The starting design is an antibody Fv whose heavy and light chain loops rest on an acidic face of pullulanase from Sporosarcina. All structures and binding outcomes here are computed, not measured in the laboratory.

Target sequence, possibly a single domain: MEIKEYIVEKIVDPTGLISGERYEFRLFVMLNEEDELYSENGVGVRAILAVDEGEDRLVVAHFFDRATDEAFDFELEDEELSTIQSFCKVHYHEAE

Starting design: VH: EVQLVQSGAEVKKPGSSVKVSCKASGGFSTTRPFSWVRQAPGQGLEWMGGIIPFLDNPNYAQKFQGRVTITADESTSTAYMELSSLRSEDTAVYYCARHQNNRRKPEEDLPSWGQGTLVTVSS VL: NFMLTQPHSVSESPGKTVTISCTRSSGNSKLYAVYWYQQRPGSAPTTVIYRNDKRPSGVPDRFSGSIDSSSNSASLTISGLKTEDEADYYCQSYESWLNIAVFGGGTKLTVL

The predicted pose of the binder on its target:
């Protein structure tokens, strides 16, 4: 999995019901050609990083079709989630 | 092949709580969703909720929201479902089920079901 | 959110063919991957079809699955019916972005 492009936005909760801060990432990734989800134009991953008092972690992650914005029912693998989480932890401040 | 082994049958009084465990033999993938599904006598399968352990963000059916808690413990390869404020209508067999991930060798990663745990709620 | 609707029961004679439908009620026009489970009395469900039309090893080839995107439905077809096929059958799909499973109400198959 290679992250080609990304967009990050801070999720604004006017109700104050969400603990900590949340950042939504839309990642555009290239998979191996042998993958069931392989696409020449890559696939999307929607991820939400929760940032809360010294603990940053993913709480949402799923693949989506870049053309239709529809989520796929394929799960992310352990190493993919770890890669995405590390990436999001480095980049979330860019939404400020 | 992953086998799911659940805790034993329980008899509970109305108003109490029950916690059912589901241990995955041979390892515990943190990215595979686990569901809890119950079946009352003579009834169909009813999804209660699910969790992806890595994300630790469970989702619950609206009917059970506020009464059910689903957790996973990676260190013991065990998922849990706790149902509170038990009623006689909660008498059912409770199943855990691990969902398929089909990106690699899907024929080797079929959905798995635990053997079921009978919970009887009676006075 | 959506519902999966199955007939409550179906019956057919040994050697014949039965088809059990599974129809998405409304909303999203896309029917995600559908799984079919067989459940005999007193037993946990077992998978007979995964991802629309695929059979696990050990499931007889007289079991087949299909989807029809135009009617937003899936079907389980059992040909050459045997008395051992008498069971409850459930279809299941997912909400695609969450770990939410959606089950059909189940179909009781009687082989007479």
């Amino acid at each position: 999995m290679e992250i080609k492009e990304y967009i990050v936005e801070k999720i604004v909760d006017p109700t104050g019901l969400i603990s900590g801060e949340r950042y939504e990432f839309r990642l555009f990734v290239m998979l191996n050609e042998e993958d069931e989800l392989y696409s020449e134009n890559g696939v999307g991953v929607r991820a939400i990083l929760a940032v809360d008092e010294g603990e940053d972690r993913l709480v949402v992650a799923h693949f989506f079709d870049r053309a239709t914005d529809e989520a796929f029912d394929f799960e992310l693998e352990d190493e993919e989630l770890s890669t995405i989480q590390s990436f999001c932890k480095v980049h979330y401040h860019e939404a400020e | 092949e992953v086998q799911l082994v659940q805790s034993g049958a329980e008899v509970k009084k109305p108003g109490s709580s029950v916690k059912v465990s589901c241990k995955a033999s041979g390892g515990f993938s943190t990215t595979r969703p686990f569901s809890w599904v119950r079946q009352a006598p003579g009834q169909g399968l009813e999804w209660m909720g699910g969790i992806i352990p890595f994300l630790d963000n469970p989702n619950y059916a609206q009917k059970f929201q506020g009464r059910v808690t689903i957790t996973a413990d990676e260190s013991t390869s065990t998922a849990y479902m706790e149902l509170s404020s038990l009623r006689s209508e909660d008498t059912a067999v409770y199943y855990c089920a691990r969902h398929q991930n089909n990106r690699r060798k899907p024929e080797e990663d079929l959905p798995s079901w635990g053997q079921g745990t009978l919970v009887t709620v009676s006075s | 959110n959506f519902m999966l609707t199955q007939p409550h029961s179906v019956s057919e004679s040994p050697g014949k063919t039965v088809t059990i439908s599974c129809t998405r009620s409304s909303g999203n026009s896309k029917l995600y991957a559908v799984y079919w489970y067989q459940q005999r009395p007193g037993s946990a469900p077992t998978t007979v079809i995964y991802r629309n039309d695929k059979r696990p090893s050990g499931v007889p080839d007289r079991f087949s699955g299909s989807i029809d995107s135009s009617s937003n439905s899936a079907s389980l077809t059992i040909s050459g019916l045997k008395t051992e096929d008498e069971a409850d059958y459930y279809c299941q799909s997912y909400e695609s972005w969450l770990n939410i499973a959606v089950f059909g109400g189940g179909t009781k198959l009687t082989v007479l």

Binder residues carry H: or L: for the heavy or light chain, target residues have no prefix, and numbering runs sequentially along each chain. CDR-H1 meets the helix beginning at Asp78, and CDR-H2 lies along the strand from Arg57 to Val60. In CDR-H3, H:Arg103 forms salt bridges with Asp35 and Glu80, lies against Leu37, Phe63 and Phe74, and hydrogen-bonds to the Glu75 backbone. The light chain reaches His62, Ala71, Asp73 and Phe74.

The first variant, H:Phe54Ile/H:Asn101Leu, replaces a ring resting on Leu81 and Gln85 and an amide touching Glu75. The binder ends up with far worse predicted binding. No reliable pose emerges, so lost aromatic packing and an oily group beside an acid are only possible causes.

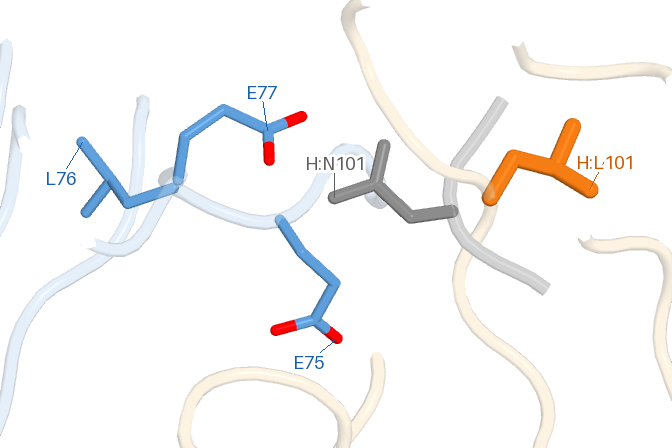
H:Asn101Leu is overlaid on the earlier pose near Glu75, Leu76 and Glu77, with the old side chain gray, the new one orange and target residues blue. Each close-up shows one of several predicted models, with close polar atoms joined by dashes; the discussion ignores those that don't recur across predictions.

H:Leu55Phe/H:Asp56Gly/H:Glu107Lys alters a leucine that covers Leu58, Val59 and Val60 and bonds through its backbone to Arg57. The aspartate grazes Arg57, and the glutamate has no steady partner. Judged against the starting design, the modelled hold is looser. The pose is uncertain, but a ring may suit the strand less well than leucine.

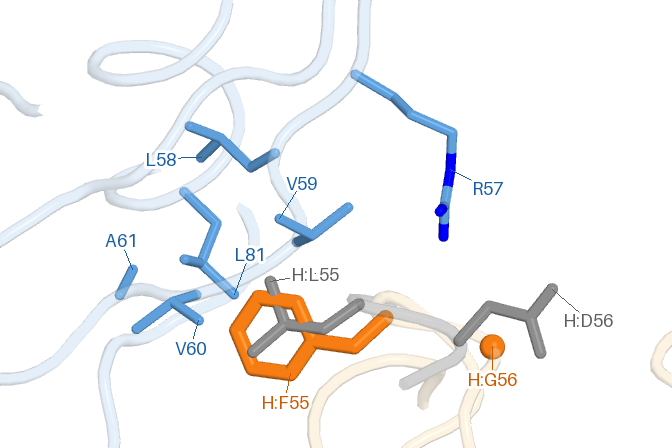
H:Leu55Phe/H:Asp56Gly is shown with Arg57 to Ala61 and Leu81.

H:Leu55Pro/H:Asn101Glu changes the same leucine and the asparagine beside Glu75. Predicted binding strength seems far lower than at the start, with no dependable pose. Proline may disturb the backbone bond to Arg57, and glutamate may be repelled by nearby acids.

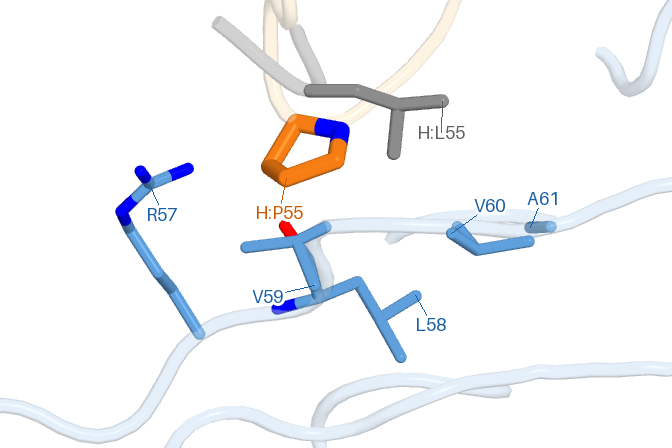
H:Leu55Pro is overlaid on the earlier pose beside Arg57 to Ala61.

H:Asn101His/H:Arg103Lys replaces that asparagine and the arginine bridging Asp35 and Glu80. The variant is predicted to be strongly affinity-lowering. Its placement is unresolved, though lysine plausibly cannot reproduce all of arginine's hydrogen bonds.

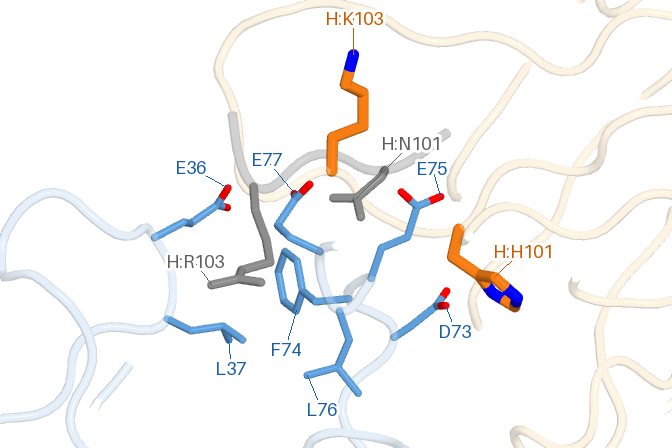
H:Asn101His/H:Arg103Lys is shown with Glu36, Leu37 and Asp73 to Glu77.

H:Ile52Phe/H:Asn101Val enlarges a CDR-H2 residue with no steady target contact and makes the neighbor of Glu75 nonpolar. With both in place, the binder underperforms the starting design in the prediction. There is no trustworthy pose to explain why.

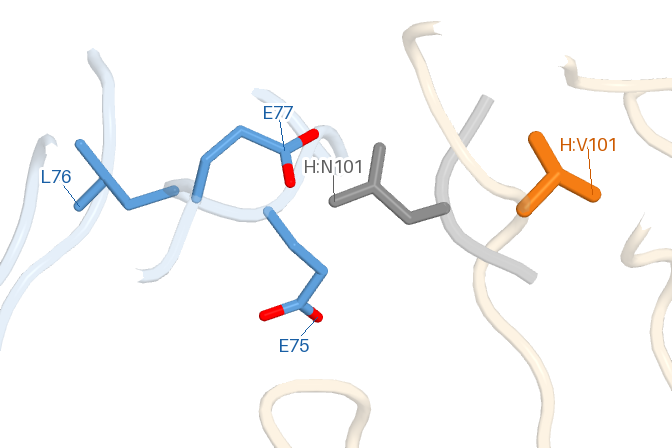
H:Asn101Val is overlaid on the earlier pose near Glu75, Leu76 and Glu77.

H:Arg32Leu/L:Arg51Ser removes one arginine that brushes Glu77 and another, in CDR-L2, that pairs with Asp73 and touches Phe74. The binder is predicted to bind worse. No clear pose results, but losing two positive charges probably weakens attraction to this acidic surface.

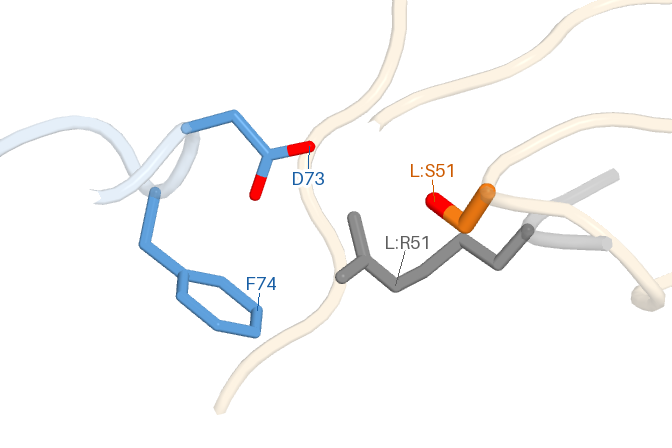
L:Arg51Ser is overlaid on the earlier pose beside Asp73 and Phe74.

H:Arg32His/L:Leu31Arg changes the arginine near Glu77 and a CDR-L1 leucine with no lasting contact. Judged against the starting design, the computed hold is firmer, and both substitutions are carried forward. L:Arg31 forms a salt bridge with Glu70, while H:His32 only grazes Glu75. Elsewhere, L:Ser96 gains a hydrogen bond to Asp73 and L:Trp97 meets Ala71. The new charge pair is a likely contributor, although its effect is not isolated.

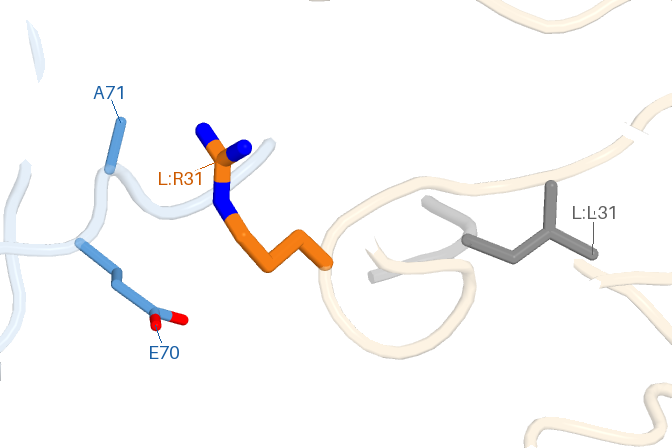
L:Leu31Arg is shown with Glu70 and Ala71.

H:Asn57Met/H:Asn101Lys replaces two asparagines. The first bonds to the Val59 backbone, and the second now touches Phe74 and bonds to the backbones of Asp73 and Glu75. Modelled binding strength seems far lower than for the best design so far. The pose is unsettled, but methionine's inability to replace the amide's bond to Val59 may matter.

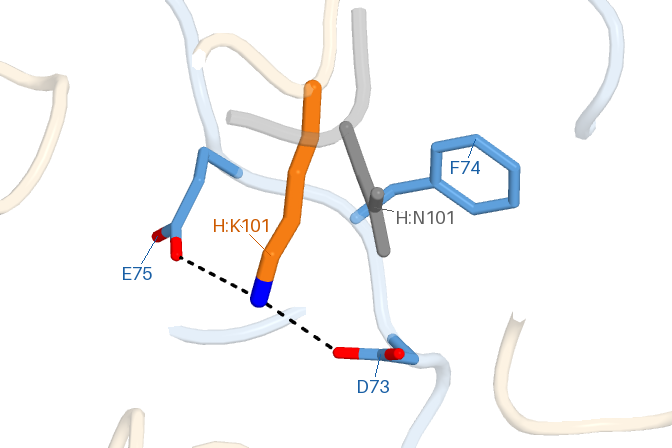
H:Asn101Lys is shown with Asp73, Phe74 and Glu75.

H:Asn102Ser/L:Ser96Gly shortens a residue skimming Glu36 and Phe74 and removes a CDR-L3 serine hydrogen-bonded to Asp73. The variant is predicted to be affinity-enhancing and becomes the best design so far. Neither new residue makes much contact, but H:Arg104 gains a salt bridge with Glu80, the L:Ala33 backbone bonds to Asp73, and L:Trp97 reaches Val60. The smaller residues may let their neighbors settle more closely.

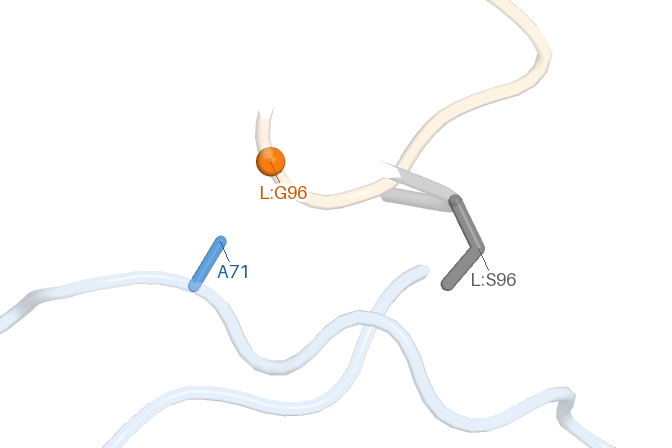
L:Ser96Gly is shown with Ala71.

H:Leu55Phe/L:Trp97Tyr changes the leucine on the strand and a tryptophan lying against Val60, His62 and Ala71. With these in place, the binder is expected to underperform the best design so far. H:Phe55 additionally reaches Ala61 and Leu81, and L:Tyr97 trades Ala71 for a hydrogen bond to Arg46. However, heavy chain contacts with Glu77, Asp78 and Gln85 are lost, suggesting that the added bulk displaces neighboring residues from the helix.

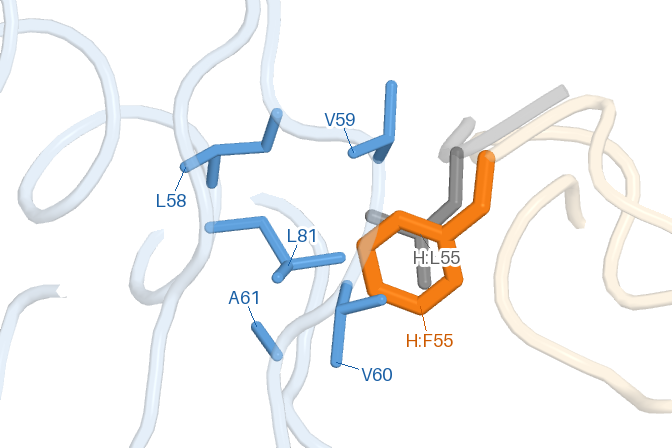
H:Leu55Phe is shown with Leu58 to Ala61 and Leu81.

H:Leu55Phe/H:Arg104Lys pairs the same strand substitution with replacement of an arginine that bridges Asp35, Glu77 and Glu80. The binder ends up binding worse in the model. Lysine keeps only a faint contact with Glu77, while the phenylalanine spreads as before and the same contacts around the helix disappear. Both lost salt bridges and crowding could contribute.

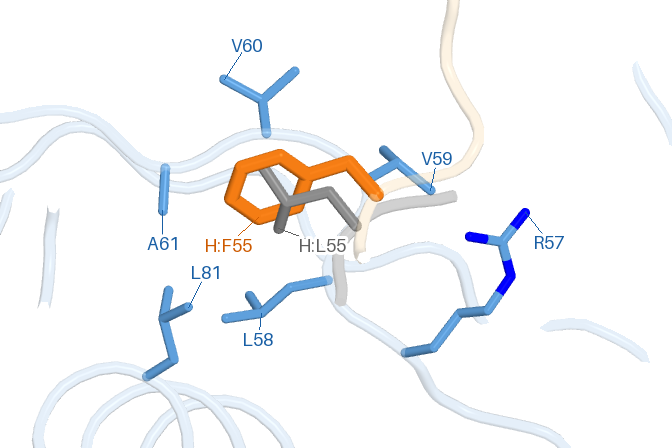
H:Leu55Phe is shown with Arg57 to Ala61 and Leu81.

H:Arg103Lys/L:Tyr32Arg alters the arginine between Asp35 and Glu80 and a tyrosine resting on Asp73. Judged against the best design so far, the predicted hold is far looser. Lysine retains both salt bridges and touches Leu31, but gives up Leu37 and the bond to the Glu75 backbone. L:Arg32 bonds to the Ala71 backbone, and H:Phe54 leaves Gln85. Charge alone may be insufficient at H:103, although losing the tyrosine could also be costly.

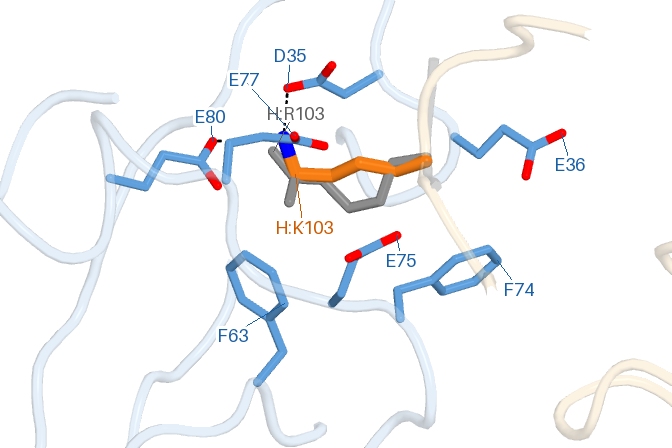
H:Arg103Lys is shown with residues including Asp35, Phe63, Phe74, Glu75 and Glu80.

H:Thr31Ser/H:Asn101Arg/L:Trp97Tyr changes a threonine against Glu77, Asp78 and Leu81, the asparagine running along Asp73 to Glu75, and the tryptophan over Val60, His62 and Ala71. Computed binding strength seems higher than for the best design so far, and all three are kept. H:Ser31 hydrogen-bonds to Asp78, as H:Ser29 now does. H:Arg101 forms a salt bridge with Asp73 while preserving backbone pairing with Glu75, and L:Tyr97 bonds to His62. Better polar matching probably helps, but no single substitution can take the credit.

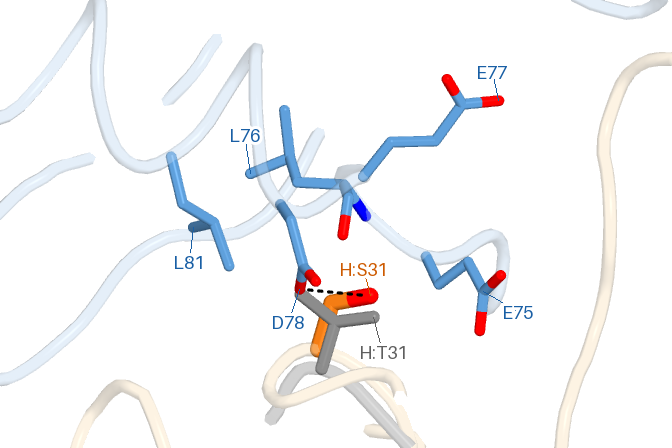
H:Thr31Ser is shown with Glu75 to Asp78 and Leu81.

H:Phe54Gln/L:Leu98Asn puts amides in place of a ring contacting Leu58, Leu81, Ser82 and Gln85 and a leucine lying along Asp73 to Glu75. The variant is predicted to lower affinity sharply. Glutamine bonds to Ser82 and the Asp78 backbone but packs only against Leu81, and L:Asn98 has no steady contact. The H:Arg101 salt bridge and the hydrogen bonds from H:His32 to Glu75 and L:Tyr97 to His62 also vanish. The new polar bonds apparently cannot make up for the lost packing.

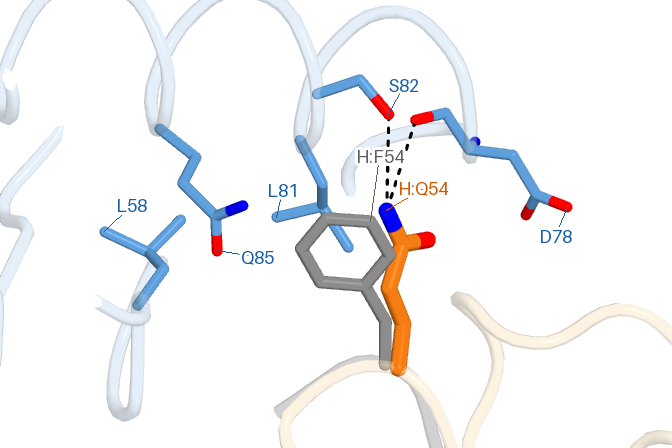
H:Phe54Gln is shown with Leu58, Asp78, Leu81, Ser82 and Gln85.

H:Leu55Phe/H:Asp56Gly again replaces the leucine covering Leu58 to Val60 and the aspartate grazing Arg57. With this pair in place, the modelled binder underperforms the best design so far. The ring adds Ala61 and Leu81, but its backbone bond to Arg57 is gone, and glycine finds no partner. Fit along the strand seems to matter more than extra contact.

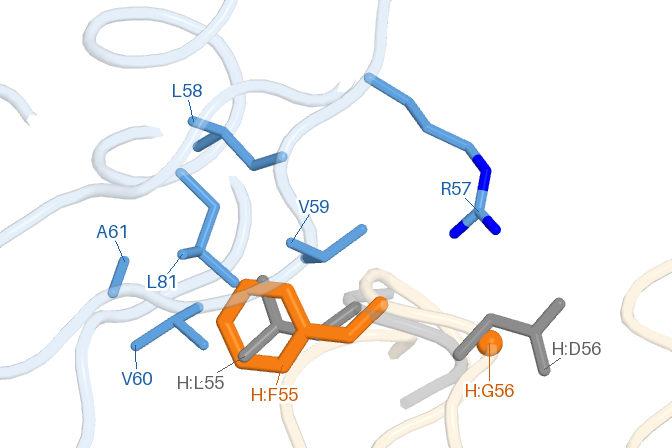
H:Leu55Phe/H:Asp56Gly is shown beside Arg57 to Ala61 and Leu81.

H:Ser31Met/H:Asn57Leu replaces the serine bonded to Asp78 and the asparagine bonded to the Val59 backbone. The binder ends up with far worse predicted binding. No reliable pose is available, but neither new side chain can donate those hydrogen bonds, which is a plausible cause.

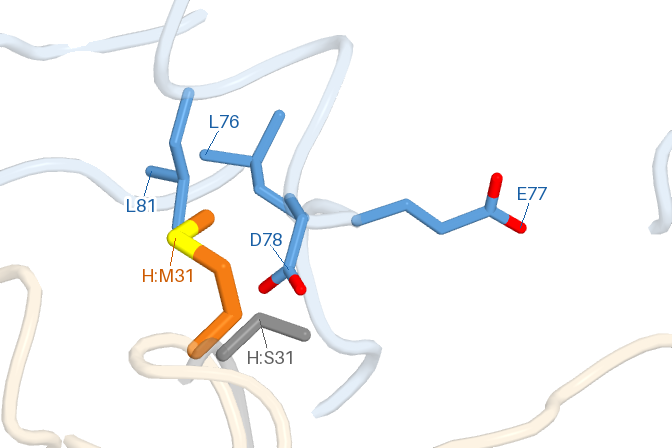
H:Ser31Met is overlaid on the earlier pose near Leu76 to Asp78 and Leu81.

The best design overall carries H:Thr31Ser/H:Arg32His/H:Asn101Arg/H:Asn102Ser and L:Leu31Arg/L:Ser96Gly/L:Trp97Tyr. Its interface is modelled with confidence, and its predicted binding is far better than that of the starting design.

Final design: VH: EVQLVQSGAEVKKPGSSVKVSCKASGGFSTSHPFSWVRQAPGQGLEWMGGIIPFLDNPNYAQKFQGRVTITADESTSTAYMELSSLRSEDTAVYYCARHQRSRRKPEEDLPSWGQGTLVTVSS VL: NFMLTQPHSVSESPGKTVTISCTRSSGNSKRYAVYWYQQRPGSAPTTVIYRNDKRPSGVPDRFSGSIDSSSNSASLTISGLKTEDEADYYCQSYEGYLNIAVFGGGTKLTVL

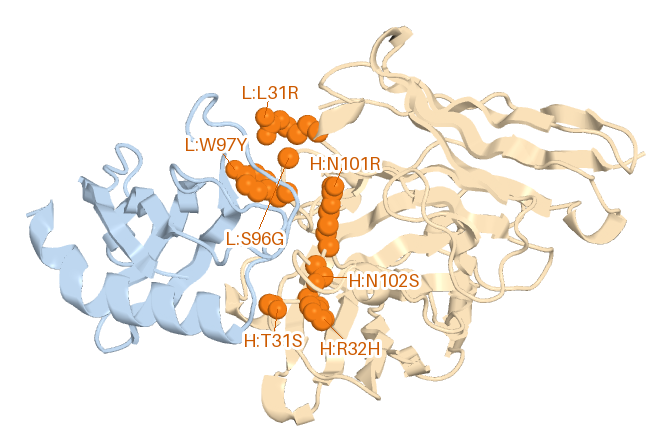
The final complex shows the target in pale blue, the binder in pale orange and the substituted side chains as orange spheres.

Against this target, the predictions favor arginines facing the acidic residues: H:Arg103 at Asp35 and Glu80, H:Arg104 at Asp35 and Glu77, H:Arg101 at Asp73, and L:Arg31 at Asp65 and Glu70. Beside them, they favor hydrophobic packing from H:Phe54 on the helix, H:Leu55 on the strand and L:Leu98 near Phe74. Small hydroxyl side chains at H:29 to H:31 suit Asp78, an amide at H:57 suits the Val59 backbone, and tyrosine at L:97 can bond to His62. Small residues at H:102 and L:96 appear to leave room for neighboring contacts.

The predictions disfavor variants with lysine in place of the CDR-H3 arginines, phenylalanine or proline at H:55, no ring at H:54, or nonpolar side chains at H:31, H:57 or H:101. Because every variant combines substitutions, each preference at a single position remains an inference.